Side chains at the interface of a minibinder and an HMA domain

The binder covers a surface made of a helix, the loop leading into it, and parts of the neighbouring strands and of a second helix and its loop. This surface belongs to an HMA domain-containing protein from Alphaproteobacteria, and the binder is a minibinder of 82 residues. All structures and binding effects described here, however plausible, are computed rather than measured.

Target sequence: MKKTFMTLAVLFLATGATHAEERKARIEVTGLWCPSCSYIVGEALQKSESVAILNFQEHEDGRSGVYTITFDDAVTDLGEIVAQPAAYGYTAVLLDDGTNSGS

Starting binder sequence: SYEEEKEFVREFFRKIRRIMEEQGAEESPETITLRMSREDGEVYEEFFLPQFGAEIRRVSEDEVEVRMPREFFRQLEMALGQ

Co-folded model of the target and the binder:
Amino acid sequence: MKKTFMTLAVLFLATGATHAEERKARIEVTGLWCPSCSYIVGEALQKSESVAILNFQEHEDGRSGVYTITFDDAVTDLGEIVAQPAAYGYTAVLLDDGTNSGS
Amino acid sequence: SYEEEKEFVREFFRKIRRIMEEQGAEESPETITLRMSREDGEVYEEFFLPQFGAEIRRVSEDEVEVRMPREFFRQLEMALGQ
């Protein structure tokens, strides 16, 4: 009965095991010399395939912060993601290599 | 939210680029100098100032001079330019 519209919604939201492909990680970045530098670093992180920024939380010193990202570890290596900001003069370290939720 | 703030900053960067093109921004190997309205200078200060010695100086009642590092401008173009 709901198959016509619920199926479309399911296909948009959960095409197969889509959620099982994602991992979350937390990456601390330092050397943020301006309020908008976080967007520069965010773009650098996203140069790696499949990376999306869920959140950025700035530390109280205003020069560092923590990104929460998602990525597909079958496609992109976390070490390569963490290395991207250095090419633009920013230091990044891995805080939590997390795992996907498995749902 | 990250995406909403990024969009606002992107729009402001487009304005900065237009200002740069219109006035032929003064450049040196390390800095770019622009003139803009005082109101635009306040937005610049909120989003880009303070950690690398960017300077905002009033040059008239309604106009300020803004200096930014050339490397920073290149990074903004990478992240926000289109």

The binder's first helix lies against target Y39. Its second helix and the following loop meet the target stretch from W33 to S36, and its third helix covers target I40 and reaches Y88 and Y90. Each variant is made from, and compared with, the best design so far, called the reference. At first this is the starting design.

The first variant changes F to I at position 48 and Q to I at position 51. Binder F48, in the second helix, rests against target S36. Binder Q51, in the loop, shares a backbone hydrogen bond with target W33 and also bonds to the backbone of target G62. In a word, the prediction for this pair is worse. The variant cannot be placed reliably on the target, so its contacts are unknown, and either substitution could be responsible.

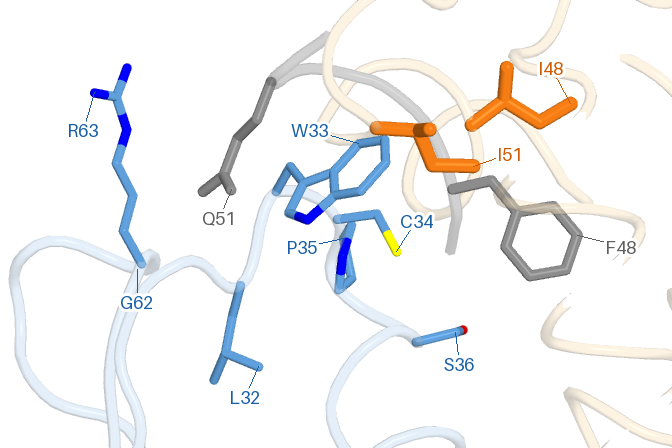
F to I at position 48 and Q to I at position 51, with old side chains gray, new ones orange, and target residues, including W33, S36 and G62, blue. These views use one predicted model apiece and draw its polar contacts as dashes; the description keeps to bonds found in a majority of the models.

Next come F to S at position 47 and F to S at position 52. Binder F47 hydrogen-bonds through its backbone to target S36, while F52, in the loop, has no lasting contact with the target. With these substitutions, the modelled association seems to deteriorate. No dependable arrangement of the complex emerges. Serine has the same backbone groups as phenylalanine, so the cost may lie in removing rings that help hold this segment in shape.

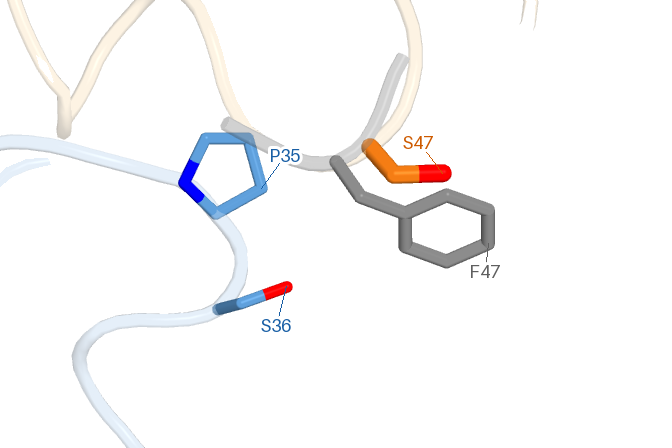
F to S at position 47, beside target P35 and S36.

Now consider F to I at position 52 alone, replacing that same loop residue with no steady target partner. The predicted affinity falls. The bound position is uncertain, and contacts do not explain the result. One possibility is that isoleucine, which branches close to the backbone, changes the shape the loop prefers.

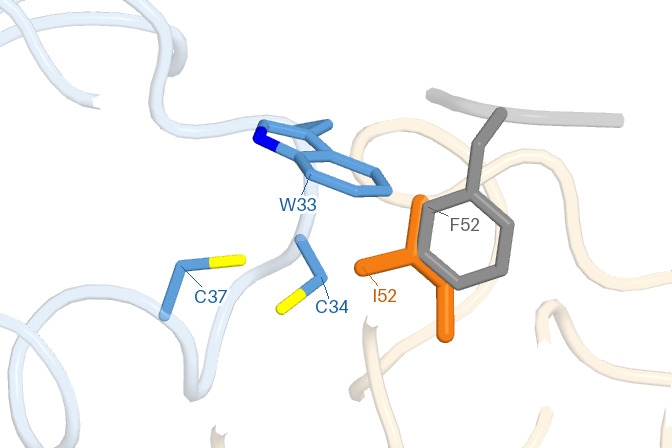
F to I at position 52, with target W33, C34 and C37.

The next variant combines F to I at position 52 with A to R at position 79. Unlike F52, binder A79 sits directly against the target, meeting I40 and E43 from the third helix. The short verdict on predicted binding is far worse. There is no trustworthy structure to inspect, but the isoleucine alone costs less, which suggests that arginine adds a penalty. A long, charged side chain may not fit where a methyl group sits, even with a glutamate nearby.

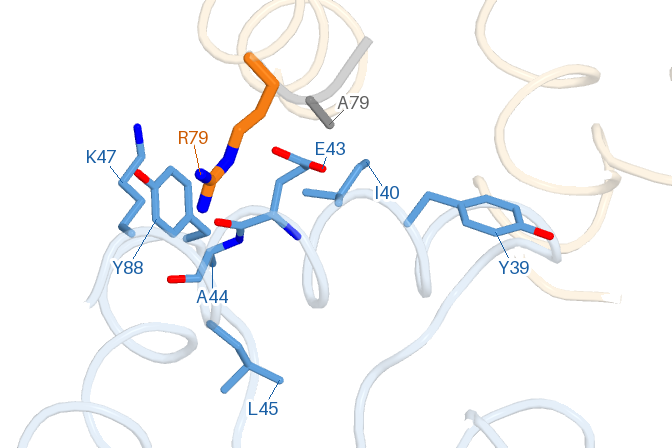
A to R at position 79, among target residues including I40, E43, K47 and Y88.

Another pair is E to R at position 46 and Q to A at position 51. Binder E46 only grazes target P35, whereas Q51 makes its hydrogen bonds to target W33 and G62. The computed association appears to weaken, and the binder finds no well-defined placement. Reversing a charge and removing the glutamine amide are both possible causes, which this variant cannot separate.

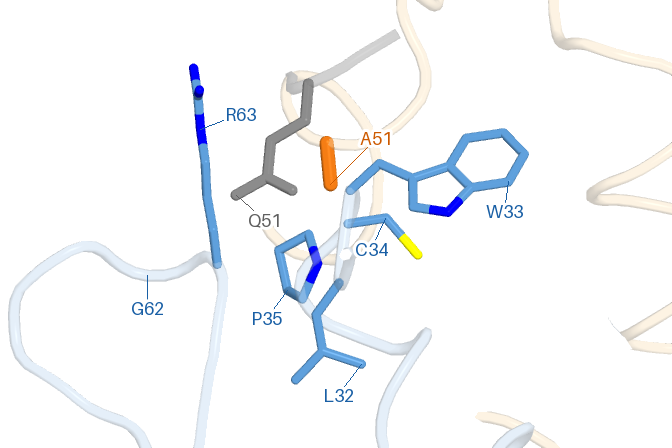
Q to A at position 51, near target W33, C34 and G62.

Take K to F at position 6 together with F to K at position 47. Binder K6, in the first helix, lies against target Y39 and forms a salt bridge with target E43, while F47 supplies the backbone link to target S36. With both introduced, the expected affinity drops. The new contacts cannot be assigned. Phenylalanine cannot form a salt bridge, and lysine is a poor substitute for a nonpolar ring, so each may contribute.

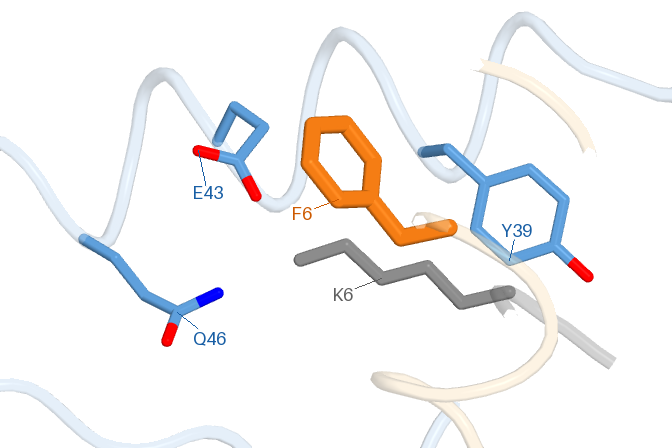
K to F at position 6, with target Y39, E43 and Q46.

The following variant has L to G at position 49 and M to R at position 78. Binder L49 brushes target W33, C34 and P35 from the loop, and M78 leans on target Y88 from the third helix. Summed up in a word, the computed result is worse. The geometry of the complex is unresolved. Glycine may loosen the loop, and arginine may be less suited than methionine to the patch around the tyrosine.

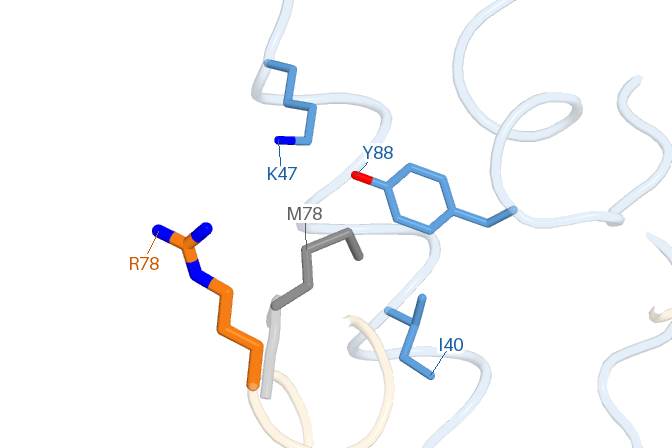
M to R at position 78, with target I40, K47 and Y88.

Within the third helix, we turn to F to W at position 72 and L to I at position 76. Both original residues touch target I40, and F72 also meets target C34. With this pair, the predicted association seems to suffer, and no convincing bound structure results. Both replacements are hydrophobic, so the difficulty may be one of shape, from either the larger ring or the shifted branch.

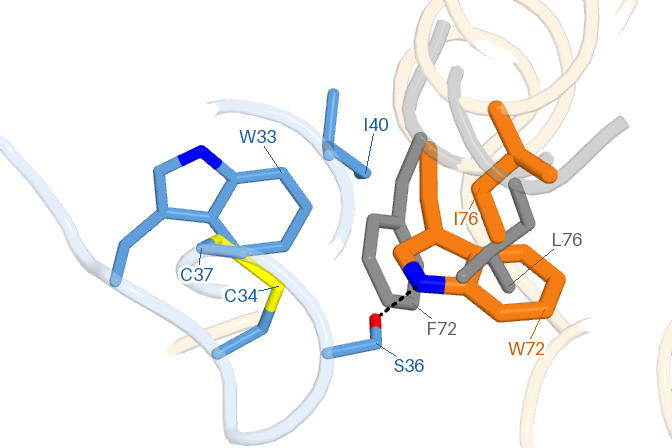
F to W at position 72 and L to I at position 76, near target C34, C37 and I40.

E to R at position 46 now appears with R to M at position 70. Binder E46 has just its slight contact with target P35, and R70, in the third helix, has no consistent target partner. The modelled affinity declines. The variant has no reliable placement, and the original contacts offer little explanation. Altered charge interactions within the binder are one possibility.

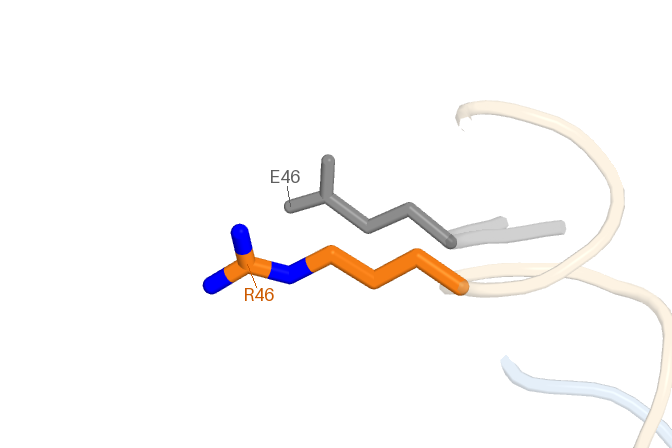
E to R at position 46, with no target residue close enough to be drawn.

The next substitutions are Y to F at position 2 and Q to A at position 51. Binder Y2 nestles against target Y39, I53 and F56, and Q51 links the loop to target W33 and G62. If one word has to describe the prediction, it is worse. Again the new contacts are undetermined. This is another loss involving alanine at position 51, but that substitution is not tested alone, and the missing tyrosine hydroxyl could also matter.

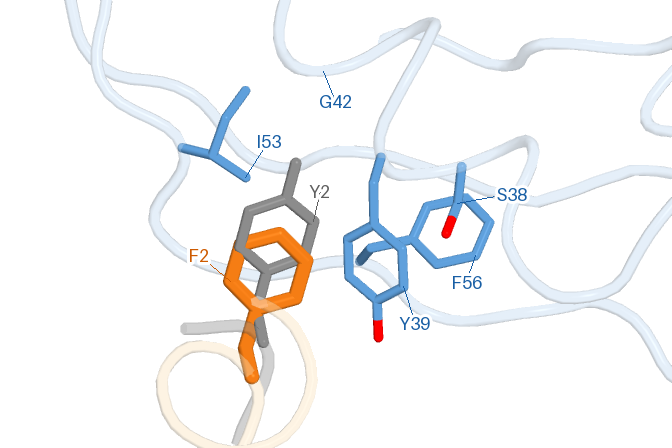
Y to F at position 2, with target S38, Y39, I53 and F56.

A single substitution follows, P to S at position 50. This binder loop proline lies at the edge of contact with target W33 and C34. With serine there, the computed association seems to deteriorate, leaving the binder without a clear position on the target. Proline restricts backbone rotation, so its value may lie in shaping the loop.

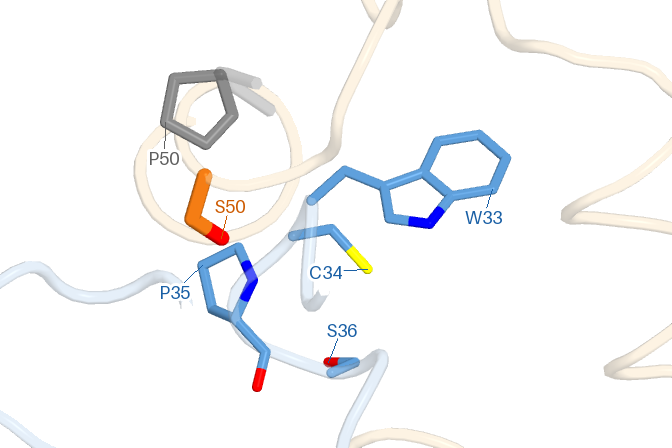
P to S at position 50, beside target W33, C34, P35 and S36.

Next door is L to I at position 49, where the binder's leucine lightly touches target W33, C34 and P35. With isoleucine introduced, the predicted affinity falls. No secure model of the complex is available to explain why. Since the variant containing glycine here also loses ground, the loop may be sensitive to the exact shape of this residue.

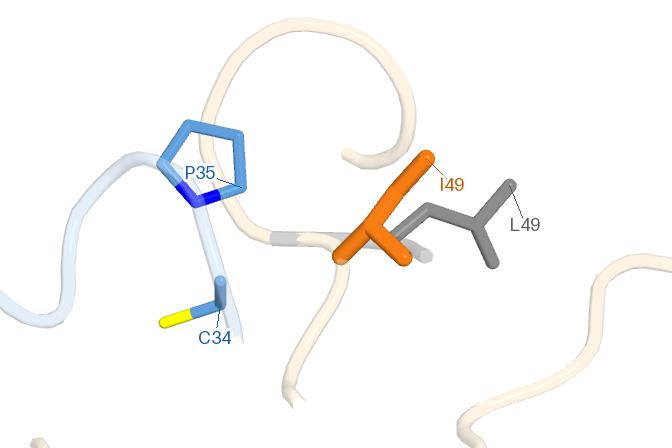
L to I at position 49, beside target C34 and P35.

Now pair Q to L at position 51 with M to I at position 78. These replace the binder's hydrogen-bonding partner for target W33 and G62 and a packing partner for target Y88. The prediction, in a word, is worse. The contacts cannot be read with confidence. Leucine may suit the loop poorly, or the shorter, branched isoleucine may fit less well than methionine.

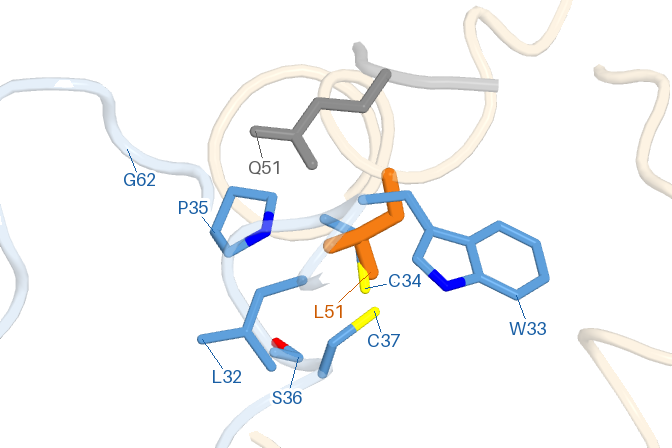
Q to L at position 51, near target W33, C34, C37 and G62.

Consider L to F at position 80. This leucine, near the end of the binder's third helix, makes no sustained contact with the target. With phenylalanine there, the modelled association seems to improve, and this variant becomes the reference. Binder F80 rests against target Y39 and E43. Elsewhere, binder Y2 gains a hydrogen bond to the backbone of target S38 and binder K6 gains one to target Q46, while binder F48 loses its packing with target S36. The broader ring probably reaches surface that leucine leaves uncovered, and may help settle the first helix, which also meets Y39.

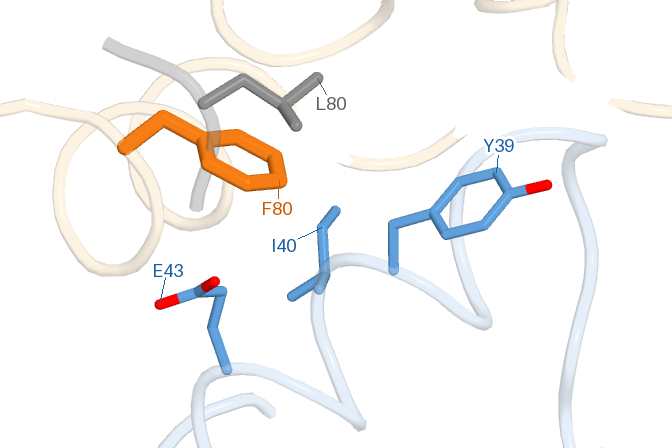
L to F at position 80, with target Y39, I40 and E43.

With F80 carried forward, the next variant changes Q to Y at position 51 and F to P at position 52. In this reference both original residues lie against target W33, and Q51 keeps its hydrogen bonds to target W33 and G62. The predicted affinity rises sharply, and both substitutions join the reference.

Binder Y51 now packs against target C34 and C37, without the glutamine's hydrogen bonds, and P52 rests on target W33. Binder F48 regains target S36, binder R74 bonds to the backbone of target A87, and binder M78 also reaches A87, although binder F72 loses contact with target W33. Plausibly, proline stiffens the loop while tyrosine covers the cysteines, but neither can be credited alone. Evidently the earlier losses at these positions do not make glutamine or phenylalanine indispensable.

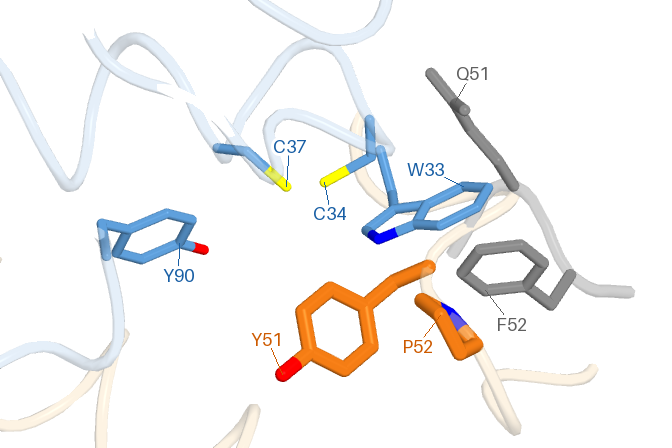
Q to Y at position 51 and F to P at position 52, with target W33, C34, C37 and Y90.

On this reference come R to S at position 10 and F to V at position 48. Binder R10 forms a salt bridge from the first helix to target E43, and F48 sits against target S36. Put in one word, the computed outcome is worse. S10 has no stable target contact, and V48 only skims target C34 and S36. Binder K6 stops packing against target E43, though binder F47 picks up target P35. Both new side chains are shorter, so the lost salt bridge, the thinner packing, or both may account for the decline.

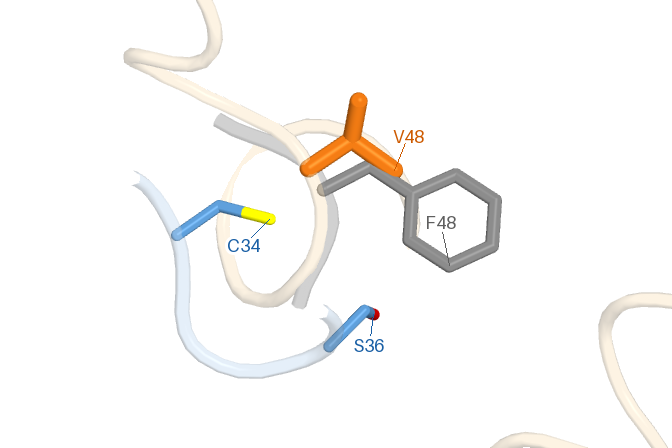
F to V at position 48, beside target C34 and S36.

Another variant has Q to M at position 75 and M to I at position 78. Binder Q75 contacts target I40, Y88 and Y90, hydrogen-bonding to Y90 and the backbone of Y88, while M78 covers target A87 and Y88. With these substitutions, the predicted association seems to deteriorate greatly. M75 keeps only packing against Y90, I78 touches only Y88, and binder R74 loses its bond to target A87. Methionine cannot reproduce the amide's hydrogen bonds, and isoleucine has less reach than methionine. Either may loosen this edge of the interface.

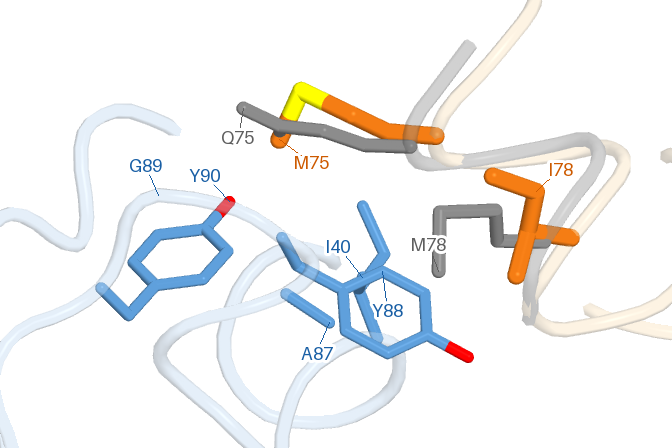
Q to M at position 75 and M to I at position 78, with target I40, A87, Y88 and Y90.

Take F to N at position 80, where the reference's ring lies across target Y39, I40 and E43. With asparagine introduced, the computed affinity falls steeply. N80 hydrogen-bonds to Y39, but the ring's packing is gone. Binder Y2 also loses its bond to target S38 and its packing with target Y39 and Y67. New contacts from binder V9, F47 and M78 to target S36, P35 and K47, respectively, do not compensate. Since phenylalanine outperforms both leucine and asparagine, this site probably rewards a broad nonpolar face.

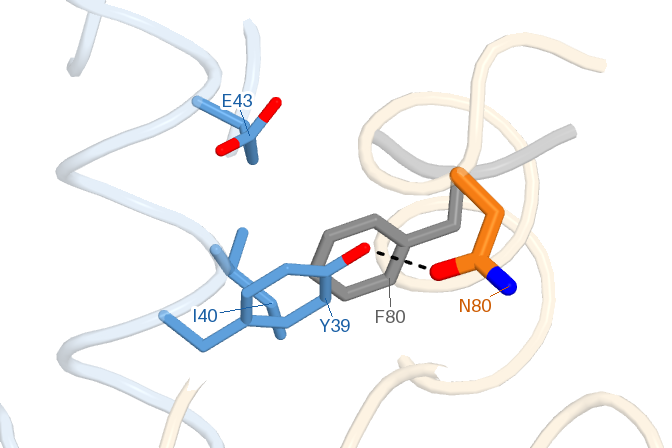
F to N at position 80, with target Y39, I40 and E43.

The best design overall carries Q to Y at position 51, F to P at position 52 and L to F at position 80. It is predicted to bind far better than the start, and its interface is modelled with confidence.

Final binder sequence: SYEEEKEFVREFFRKIRRIMEEQGAEESPETITLRMSREDGEVYEEFFLPYPGAEIRRVSEDEVEVRMPREFFRQLEMAFGQ

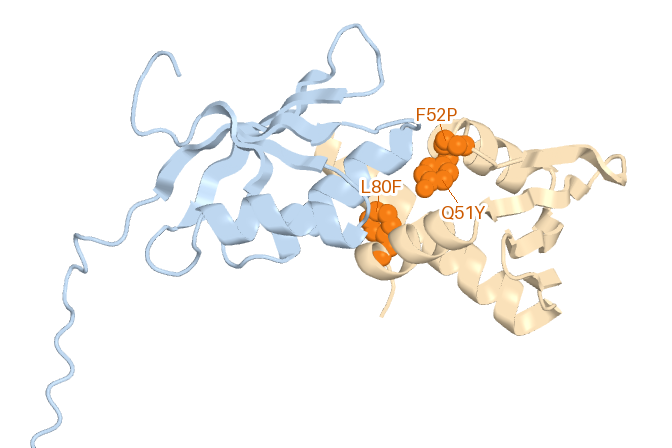
The whole final complex, with the target pale blue, the binder pale orange, and side chains that differ from the start as orange spheres.

Against this target, the predictions favor close nonpolar cover of target Y39 and I40. The clearest evidence is for an aromatic ring at binder position 80, which works alongside binder Y2, V9, F72, L76 and the small A79. Over target W33, C34 and C37, they favor binder Y51 and P52 as a pair, with L49 and P50 retained in the loop and F47 and F48 beside target S36.

Around this packing, the favored design has matched polar groups: positive binder K6 and R10 for target E43, binder E5 for target Y39, and binder Q75 for target Y88 and Y90, with binder R74 and M78 reaching target A87. Support for these is less direct, since they are changed only in pairs or not at all. The predictions argue against a small polar residue at position 80, a bulky charged one at 79, and combinations that strip away the salt bridges or the amide at 75. They also advise caution with seemingly mild exchanges in the loop, such as isoleucine at 49 or 52, even where the original residue scarcely meets the target.